User: The target is a Roadblock/LC7 family protein from Thiothrix.

Target sequence: MINLEHVQHVTHQLRHSVPAIESMQLLTVDGLALHRNDTGHDEDKLSALSALLYSAAQRLADFMDEDSPKGMIICIGPSAYVIARMGDELVLGLQVPADLGHPQFLQSVCNFINQHDHTFSMIH

Starting nanobody, numbered sequentially along the chain: QVQLVESGGGLVQPGGSLRLSCAASGFTFSDYWMNWYRQVPGQGLEWVTSISPSGSPRYADSVKGRFTVSRDNPKSTVSLQMNSLKPEDTGVYYCMAINAFQNLTQHWGQGTQVTVSS

In silico complex, binder last:
């Protein structure tokens, strides 16, 4: 069972630490949007696109006989969309400046998430 | 030893200007995003502006067109030029450095007071 309140706390800390994040989408690996983005663009469309993108990446990993994707980076003009896996059940979508569209940023986000991974579970 | 030291705060009349500076030491300045936050009395900490390691600035809507952030990597300094100051700009301004590529390591300054009052 996902502790949604704790997940929201962790993602809020991330956003506070990285003010360059322009929007944030939280969804399940199955594509269910869990939170509204409060940065003034169409949340429903961005959540649906994030779910579609992650689903495609999951299918690619399955084709390659590899573990689920850690994430992806999509460079779009002056921006990047960074998708990071958050534990076993969640996906975090980040709209950021192009400067942060880099594998080392994705890794930093994943490491931040992993430092809090044991707290996403209600088990124990 | 890591340090961020803000300076340049003070009392200014509405419509006036101030230039804040933040001097950094003890880390590789050119690897860090530099940020300004402000704490307004009775409110939480508010993001004001950021500047990337390469010098690309970003601004909160409330300060766009009035504030200009810049950095000097050789001197390990970031500056905030504040023009057309308003009473709502009053607060303690903090410099913050974050390395987005090394696990979001961050450092904070002690703050400098800016007061905009007639």
């Amino acid at each position: 069972m996902i502790n949604l309140e704790h997940v929201q706390h962790v993602t809020h800390q991330l956003r506070h630490s990285v003010p360059a994040i322009e929007s944030m989408q939280l969804l399940t690996v199955d594509g269910l949007a869990l939170h509204r983005n409060d940065t003034g663009h169409d949340e429903d469309k961005l959540s649906a696109l994030s779910a579609l993108l992650y689903s495609a990446a999951q299918r690619l990993a399955d084709f390659m006989d590899e573990d689920s994707p850690k994430g992806m980076i999509i460079c779009i003009g002056p921006s990047a969309y960074v998708i990071a896996r958050m534990g076993d059940e969640l996906v975090l979508g980040l709209q950021v400046p192009a400067d942060l569209g880099h594998p080392q940023f994705l890794q930093s986000v994943c490491n931040f998430i992993n430092q809090h991974d044991h707290t996403f579970s209600m088990i124990h | 030893q890591v340090q961020l030291v803000e300076s340049g705060g003070g009392l200014v009349q509405p419509g006036g200007s101030l230039r804040l500076s933040c001097a950094a030491s003890g880390f590789t300045f050119s690897d860090y995003w530099m940020n300004w936050y402000r704490q307004v009395p009775g409110q939480g900490l508010e993001w004001v502006t950021s500047i990337s390691p390469s010098g690309s600035p970003r601004y909160a809507d409330s300060v766009k067109g009035r504030f200009t952030v810049s950095r000097d990597n050789p001197k390990s300094t970031v500056s905030l030029q504040m023009n057309s100051l308003k009473p709502e700009d009053t607060g303690v301004y903090y410099c913050m450095a974050i390395n987005a590529f090394q696990n979001l390591t961050q450092h904070w300054g002690q703050g400098t007071q800016v007061t905009v009052s007639s």

Every structure and binding outcome here is predicted by modelling rather than measured.

The first step is Q102→E in the binder's CDR3, where the glutamine only grazes target S108. How does it look for predicted binding?

Advisor: Unremarkable, with predicted binding about the same. The glutamate also just brushes S108, so this position probably contributes little. Binder S52 loses a hydrogen bond to target D99 at no evident cost. The starting design remains the current lead.

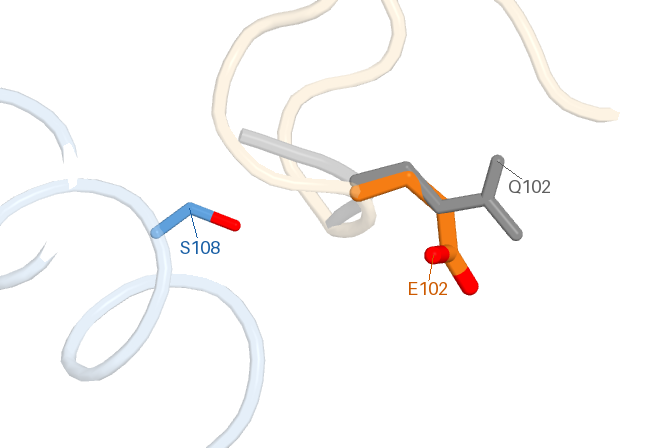
Binder Q102→E beside target S108, with the old side chain gray, the new one orange and target residues blue. These views use one predicted model apiece and draw its polar contacts as dashes; the text goes by what most predictions agree on, which may be fewer bonds.

User: Next come N35→F, S54→Y, I98→H and F101→H together. Binder N35 and S54 skim target P19 and D99 respectively, I98 rests on target S17, and F101 lies against target L100, H102, Q104 and F105. Briefly: the effect on modelled binding?

Advisor: They impair it severely, leaving no reliable pose, and are dropped. Added bulk in CDR1 and CDR2 or lost hydrophobic packing in CDR3 could be responsible, but no substitution can be singled out.

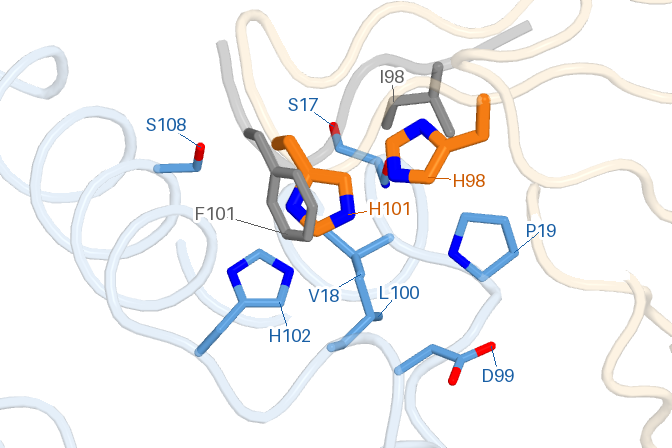
Binder F101→H and I98→H, with target residues including S17, L100 and H102.

User: Binder R58, in CDR2, lies against target A20, E22 and P97 and forms a salt bridge with E22. Is R58→S tolerated without loss of predicted affinity?

Advisor: No, predicted affinity falls sharply, and the complex cannot be modelled with confidence. Serine is probably too short to reach this patch, so the arginine stays.

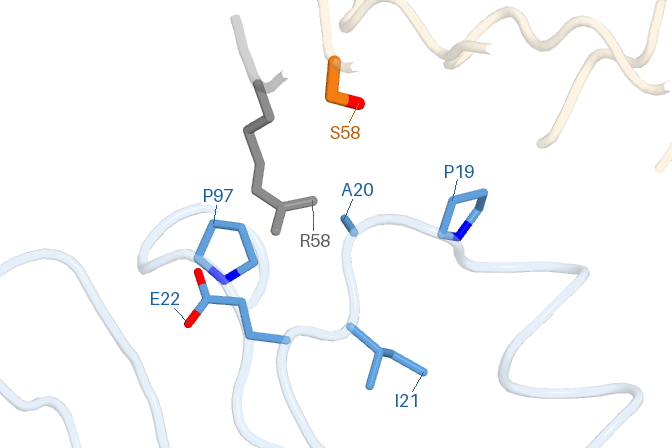
Binder R58→S near target A20, E22 and P97.

User: In CDR3, binder L104 sits against target V18, S108 and F112. Is the binder with L104→Y predicted to be weaker or stronger?

Advisor: Much weaker, with no dependable pose. In these largely nonpolar surroundings, either the ring's size or its polar hydroxyl might be the trouble. The current lead keeps leucine.

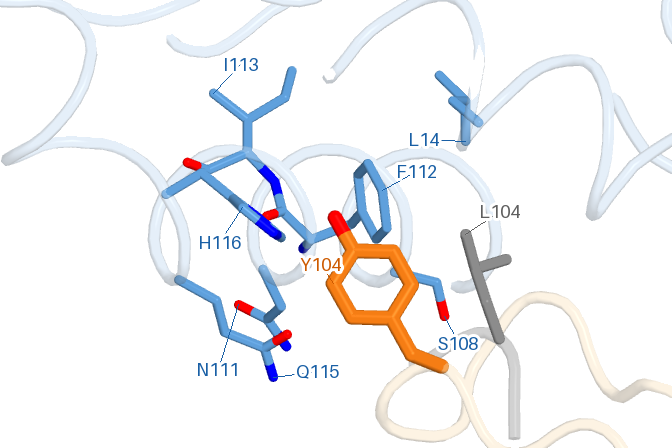
Binder L104→Y overlaid on the earlier pose, near target L14, S108 and F112.

User: Binder Q106, also in CDR3, hydrogen-bonds to target S17. How does Q106→R look in the predictions?

Advisor: Poor; predicted binding deteriorates, and the substitution is set aside. Arginine still hydrogen-bonds to S17, so the contacts do not explain the decline.

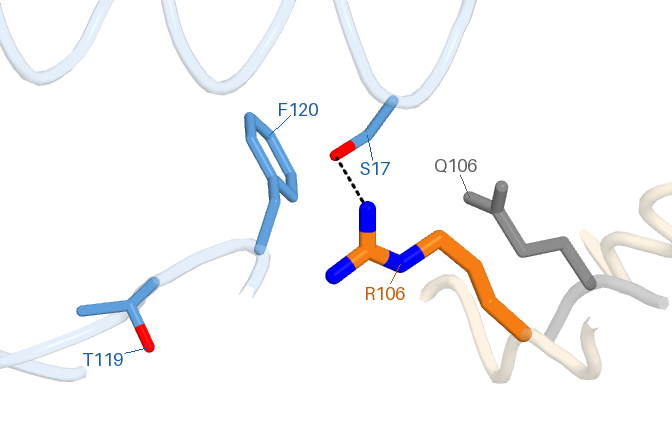
Binder Q106→R with target S17, T119 and F120.

User: Back to binder L104 and its contacts with target V18, S108 and F112. Briefly: L104→F and predicted binding?

Advisor: It improves predicted binding, and this variant becomes the current lead. Phenylalanine keeps those contacts and also reaches target L14, F105 and V109, apparently filling a hydrophobic pocket more completely. Since a ring fits, tyrosine's hydroxyl is the likelier cause of the earlier loss. The bond between binder S52 and target D99 disappears here too.

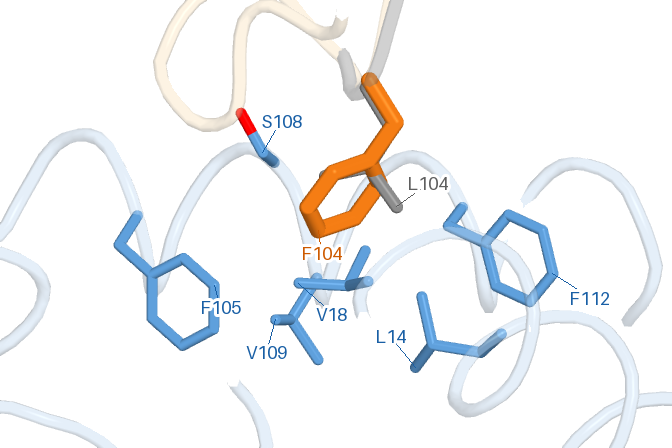
Binder L104→F among target L14, V18, F105, S108, V109 and F112.

User: Binder A100, in CDR3, touches target F105, and its backbone hydrogen-bonds to target S108. Does predicted affinity survive A100→L?

Advisor: Yes, and it even improves in the model. Leucine preserves both interactions and extends to target V18 and L100, probably covering nonpolar surface that alanine leaves open. It joins F104 in the current lead.

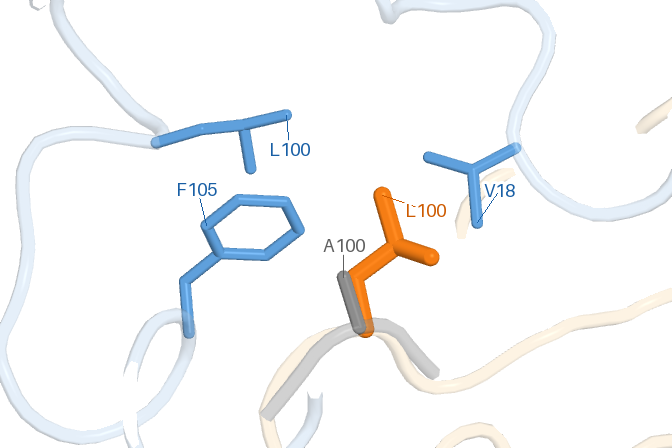
Binder A100→L with target V18, L100 and F105.

User: This step combines S50→T and R58→Q in CDR2 with M96→Y and Q102→A in CDR3. In the current lead, S50 grazes target P19, while R58 rests on target A20 and hydrogen-bonds to the backbone of P19 and A20. M96 skims target S17, and Q102 makes a backbone hydrogen bond to target S108. Weaker or stronger, as modelled?

Advisor: Stronger in the model, and all four substitutions enter the current lead. Binder Y96 now lies against target S17 and hydrogen-bonds to its backbone. Q58 keeps the packing and backbone bond at target A20, while T50 and A102 only brush target P19 and S108 respectively. The tyrosine is a plausible contributor, but its effect is not isolated. Glutamine's fit suggests that position 58 needs reach more than charge.

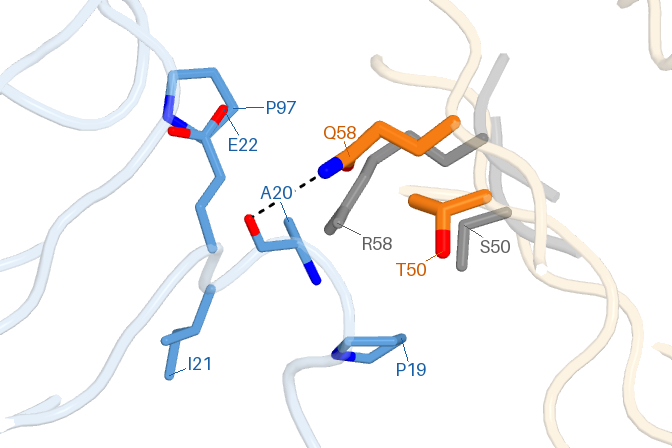
Binder R58→Q and S50→T near target P19, A20 and E22.

User: Binder I98, in CDR3, rests on target S17. How does I98→L look for computed binding?

Advisor: Very poor; computed binding deteriorates greatly. Leucine contacts target V18 instead of S17. The two side chains are the same size but branch differently, so shape probably matters here. Isoleucine stays.

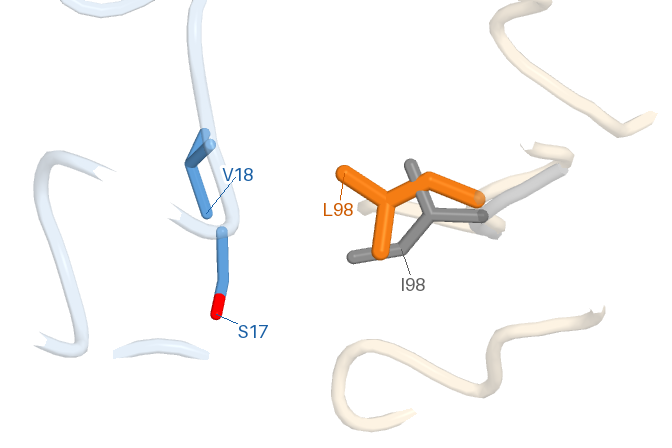
Binder I98→L beside target S17 and V18.

User: Binder L100 contacts target V18, L100 and F105, with a backbone bond to S108. Briefly: L100→F and predicted binding?

Advisor: It badly impairs predicted binding and is not kept. Phenylalanine has the same partners, but binder Q58 loses its hydrogen bond to target A20. The rigid ring may nudge the nanobody out of position.

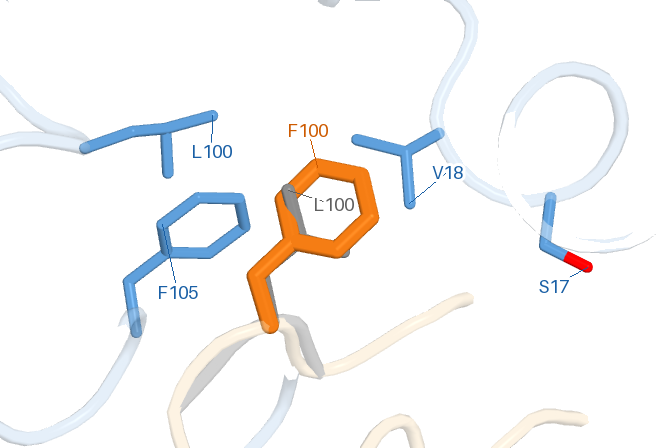
Binder L100→F with target S17, V18, L100 and F105.

User: At that same site against target V18, L100 and F105, is binder L100→M tolerated without loss of predicted affinity?

Advisor: Yes, predicted affinity is essentially unchanged. Methionine reproduces leucine's packing and the backbone bond to target S108, suggesting that a medium-sized, flexible hydrophobic chain suffices. With no clear gain, the current lead keeps leucine.

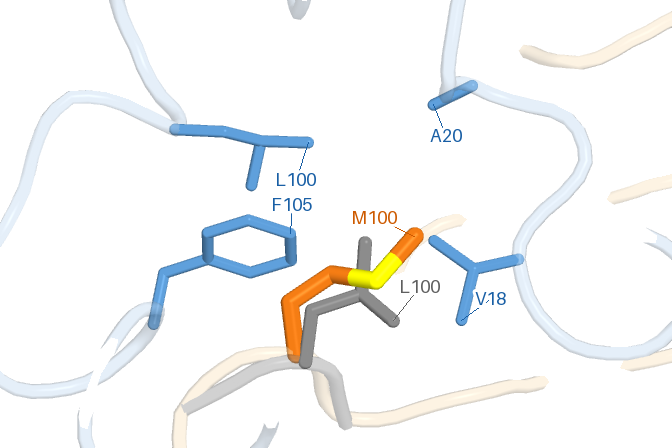
Binder L100→M with target V18, A20, L100 and F105.

User: Now I98→P, replacing the binder isoleucine that lies on target S17. Is the prediction weaker or stronger binding?

Advisor: Far weaker binding is predicted, and no trustworthy pose emerges. Proline restricts the backbone and lacks an amide hydrogen, so it may distort CDR3 as well as giving up isoleucine's shape. It is discarded.

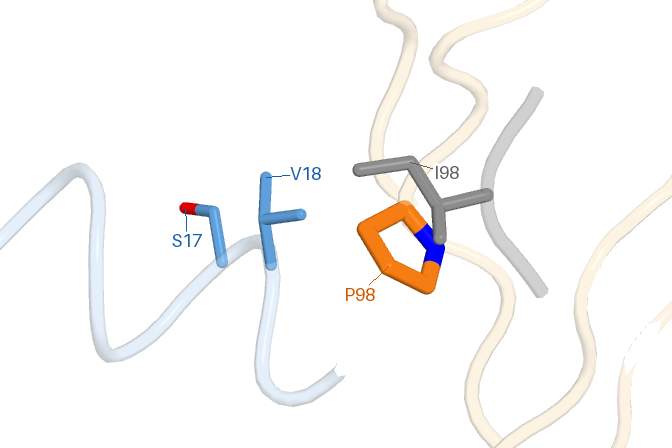
Binder I98→P overlaid on the earlier pose, beside target S17 and V18.

User: Consider Q58→R, Y96→M, F101→L and A102→E together. Binder Q58 and Y96 touch and hydrogen-bond to target A20 and S17 respectively. F101 covers target L100, H102, Q104 and F105, and A102 grazes target S108. How does this set look in the model?

Advisor: Very poor; modelled binding drops steeply, and the current lead stands. Binder R58 regains its bond to the backbone of target P19, but M96 loses the S17 bond and most of that contact. L101 no longer reaches target L100, and E102 still only skims S108. Removing the aromatic side chains may explain the drop, though their effects cannot be separated from the rest.

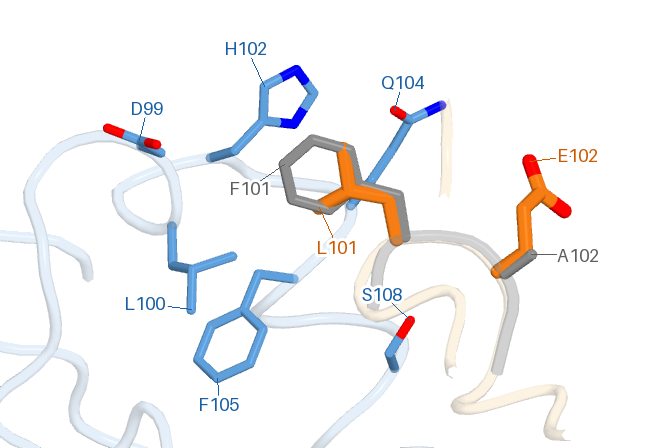
Binder F101→L and A102→E near target L100, H102, Q104, F105 and S108.

User: Another set is S52→D, Y96→F, I98→V and N103→G. Binder S52 brushes target D99, and Y96 and I98 lie on target S17, with Y96 bonded to its backbone. N103 touches and hydrogen-bonds to target N111, and its backbone bonds to S108. Briefly: the effect on predicted binding?

Advisor: They greatly impair predicted binding, and none is retained. Binder D52 puts a negative charge near target D99. F96 loses the hydrogen bond, V98 hardly reaches S17, and G103 keeps only its backbone bond. Binder Q58 also leaves target A20, and binder L100 leaves target F105. Charge repulsion and lost contacts could both contribute.

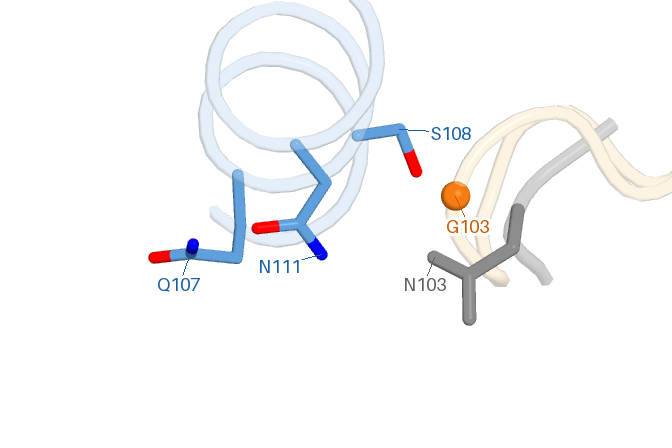
Binder N103→G with target Q107, S108 and N111.

User: Returning to binder L100, nestled against target V18, L100 and F105, is L100→Y tolerated in the predictions?

Advisor: No, much of the predicted affinity is lost, so leucine remains. As with phenylalanine, the local contacts persist while binder Q58 loses its bond to target A20. This site seems to accommodate aromatic rings poorly, with or without a hydroxyl.

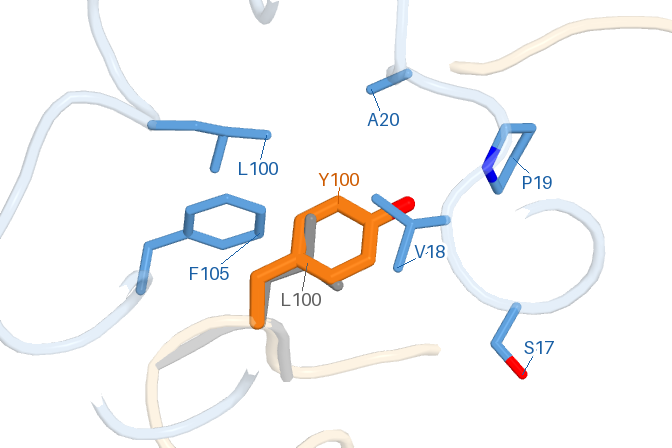
Binder L100→Y near target V18, A20, L100 and F105.

User: Binder F104 is surrounded by target L14, V18, F105, S108, V109 and F112. With F104→Y, is modelled binding weaker or stronger?

Advisor: Much weaker in the model, with no credible pose, and phenylalanine stays. The only difference is a hydroxyl, which probably crowds the pocket or is buried without a hydrogen-bond partner.

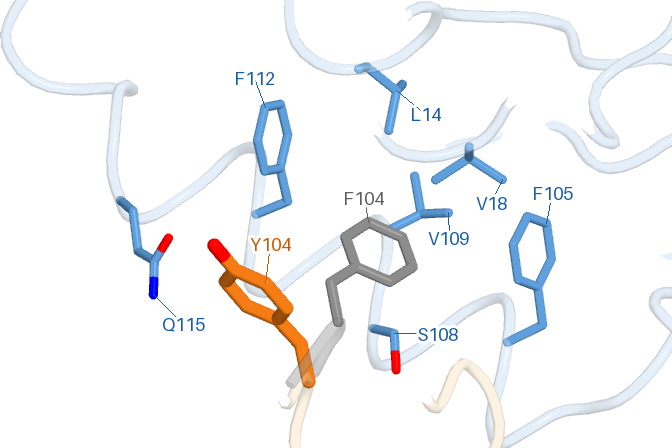
Binder F104→Y overlaid on the earlier pose, among target L14, V18, F105, V109 and F112.

User: What about W33→S, I98→L, L100→M and F101→P together? Binder W33, in CDR1, leans on target L100, and I98 on target S17. Binder L100 meets target V18, L100 and F105, and F101 covers target L100, H102, Q104 and F105. How does predicted binding look?

Advisor: Very poor; predicted binding collapses and the pose is uncertain, so the set is dropped. On their own, L100→M is neutral and I98→L is already very costly. Removing the aromatic rings that meet target L100 may add to the damage.

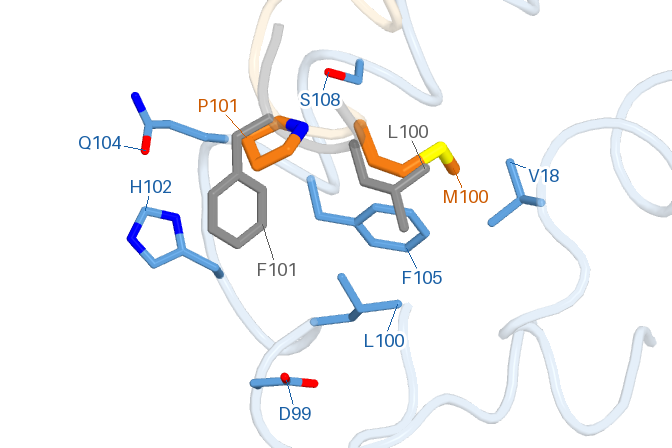
Binder L100→M and F101→P overlaid on the earlier pose, near target V18, L100, H102 and F105.

User: Which design is best overall, and what does this target want from a binder?

Advisor: The best carries S50→T, R58→Q, M96→Y, A100→L, Q102→A and L104→F. It has a confidently modelled interface and is predicted to bind far better than the starting nanobody.

Final sequence: QVQLVESGGGLVQPGGSLRLSCAASGFTFSDYWMNWYRQVPGQGLEWVTTISPSGSPQYADSVKGRFTVSRDNPKSTVSLQMNSLKPEDTGVYYCYAINLFANFTQHWGQGTQVTVSS

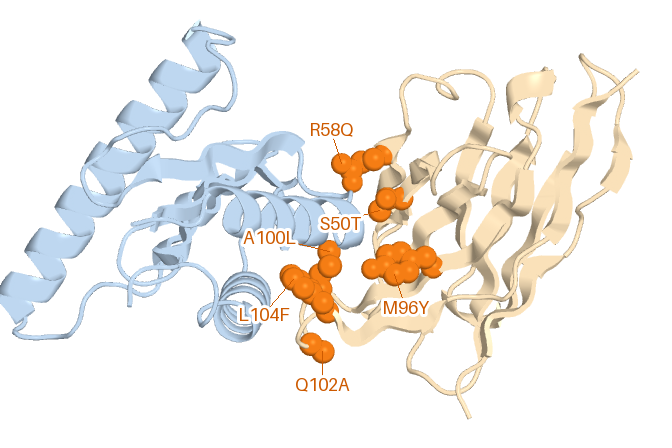
The whole final complex, with the target pale blue, the binder pale orange and side chains that differ from the start as orange spheres.

The predictions favor closely fitted hydrophobic side chains in CDR3. Binder position 104 does best with phenylalanine, in the pocket lined by target L14, V18, F105, V109 and F112. Position 100 suits leucine or methionine against target V18, L100 and F105, and position 98 prefers isoleucine on target S17.

Around this core, binder W33 and F101 cover target L100, framework Y37 and W47 meet target P19, and Y37 bonds to the backbone of target H16. Binder Y96 and N103 hydrogen-bond to target S17 and N111 respectively. These residues look worth keeping, though none is tested alone. Position 58 appears to need a long polar side chain that reaches target A20, while position 102 seems permissive.

The predictions argue against tyrosine at binder position 104, phenylalanine or tyrosine at 100, leucine or proline at 98, serine at 58 and arginine at 106. More tentatively, they also discourage a negative charge facing target D99.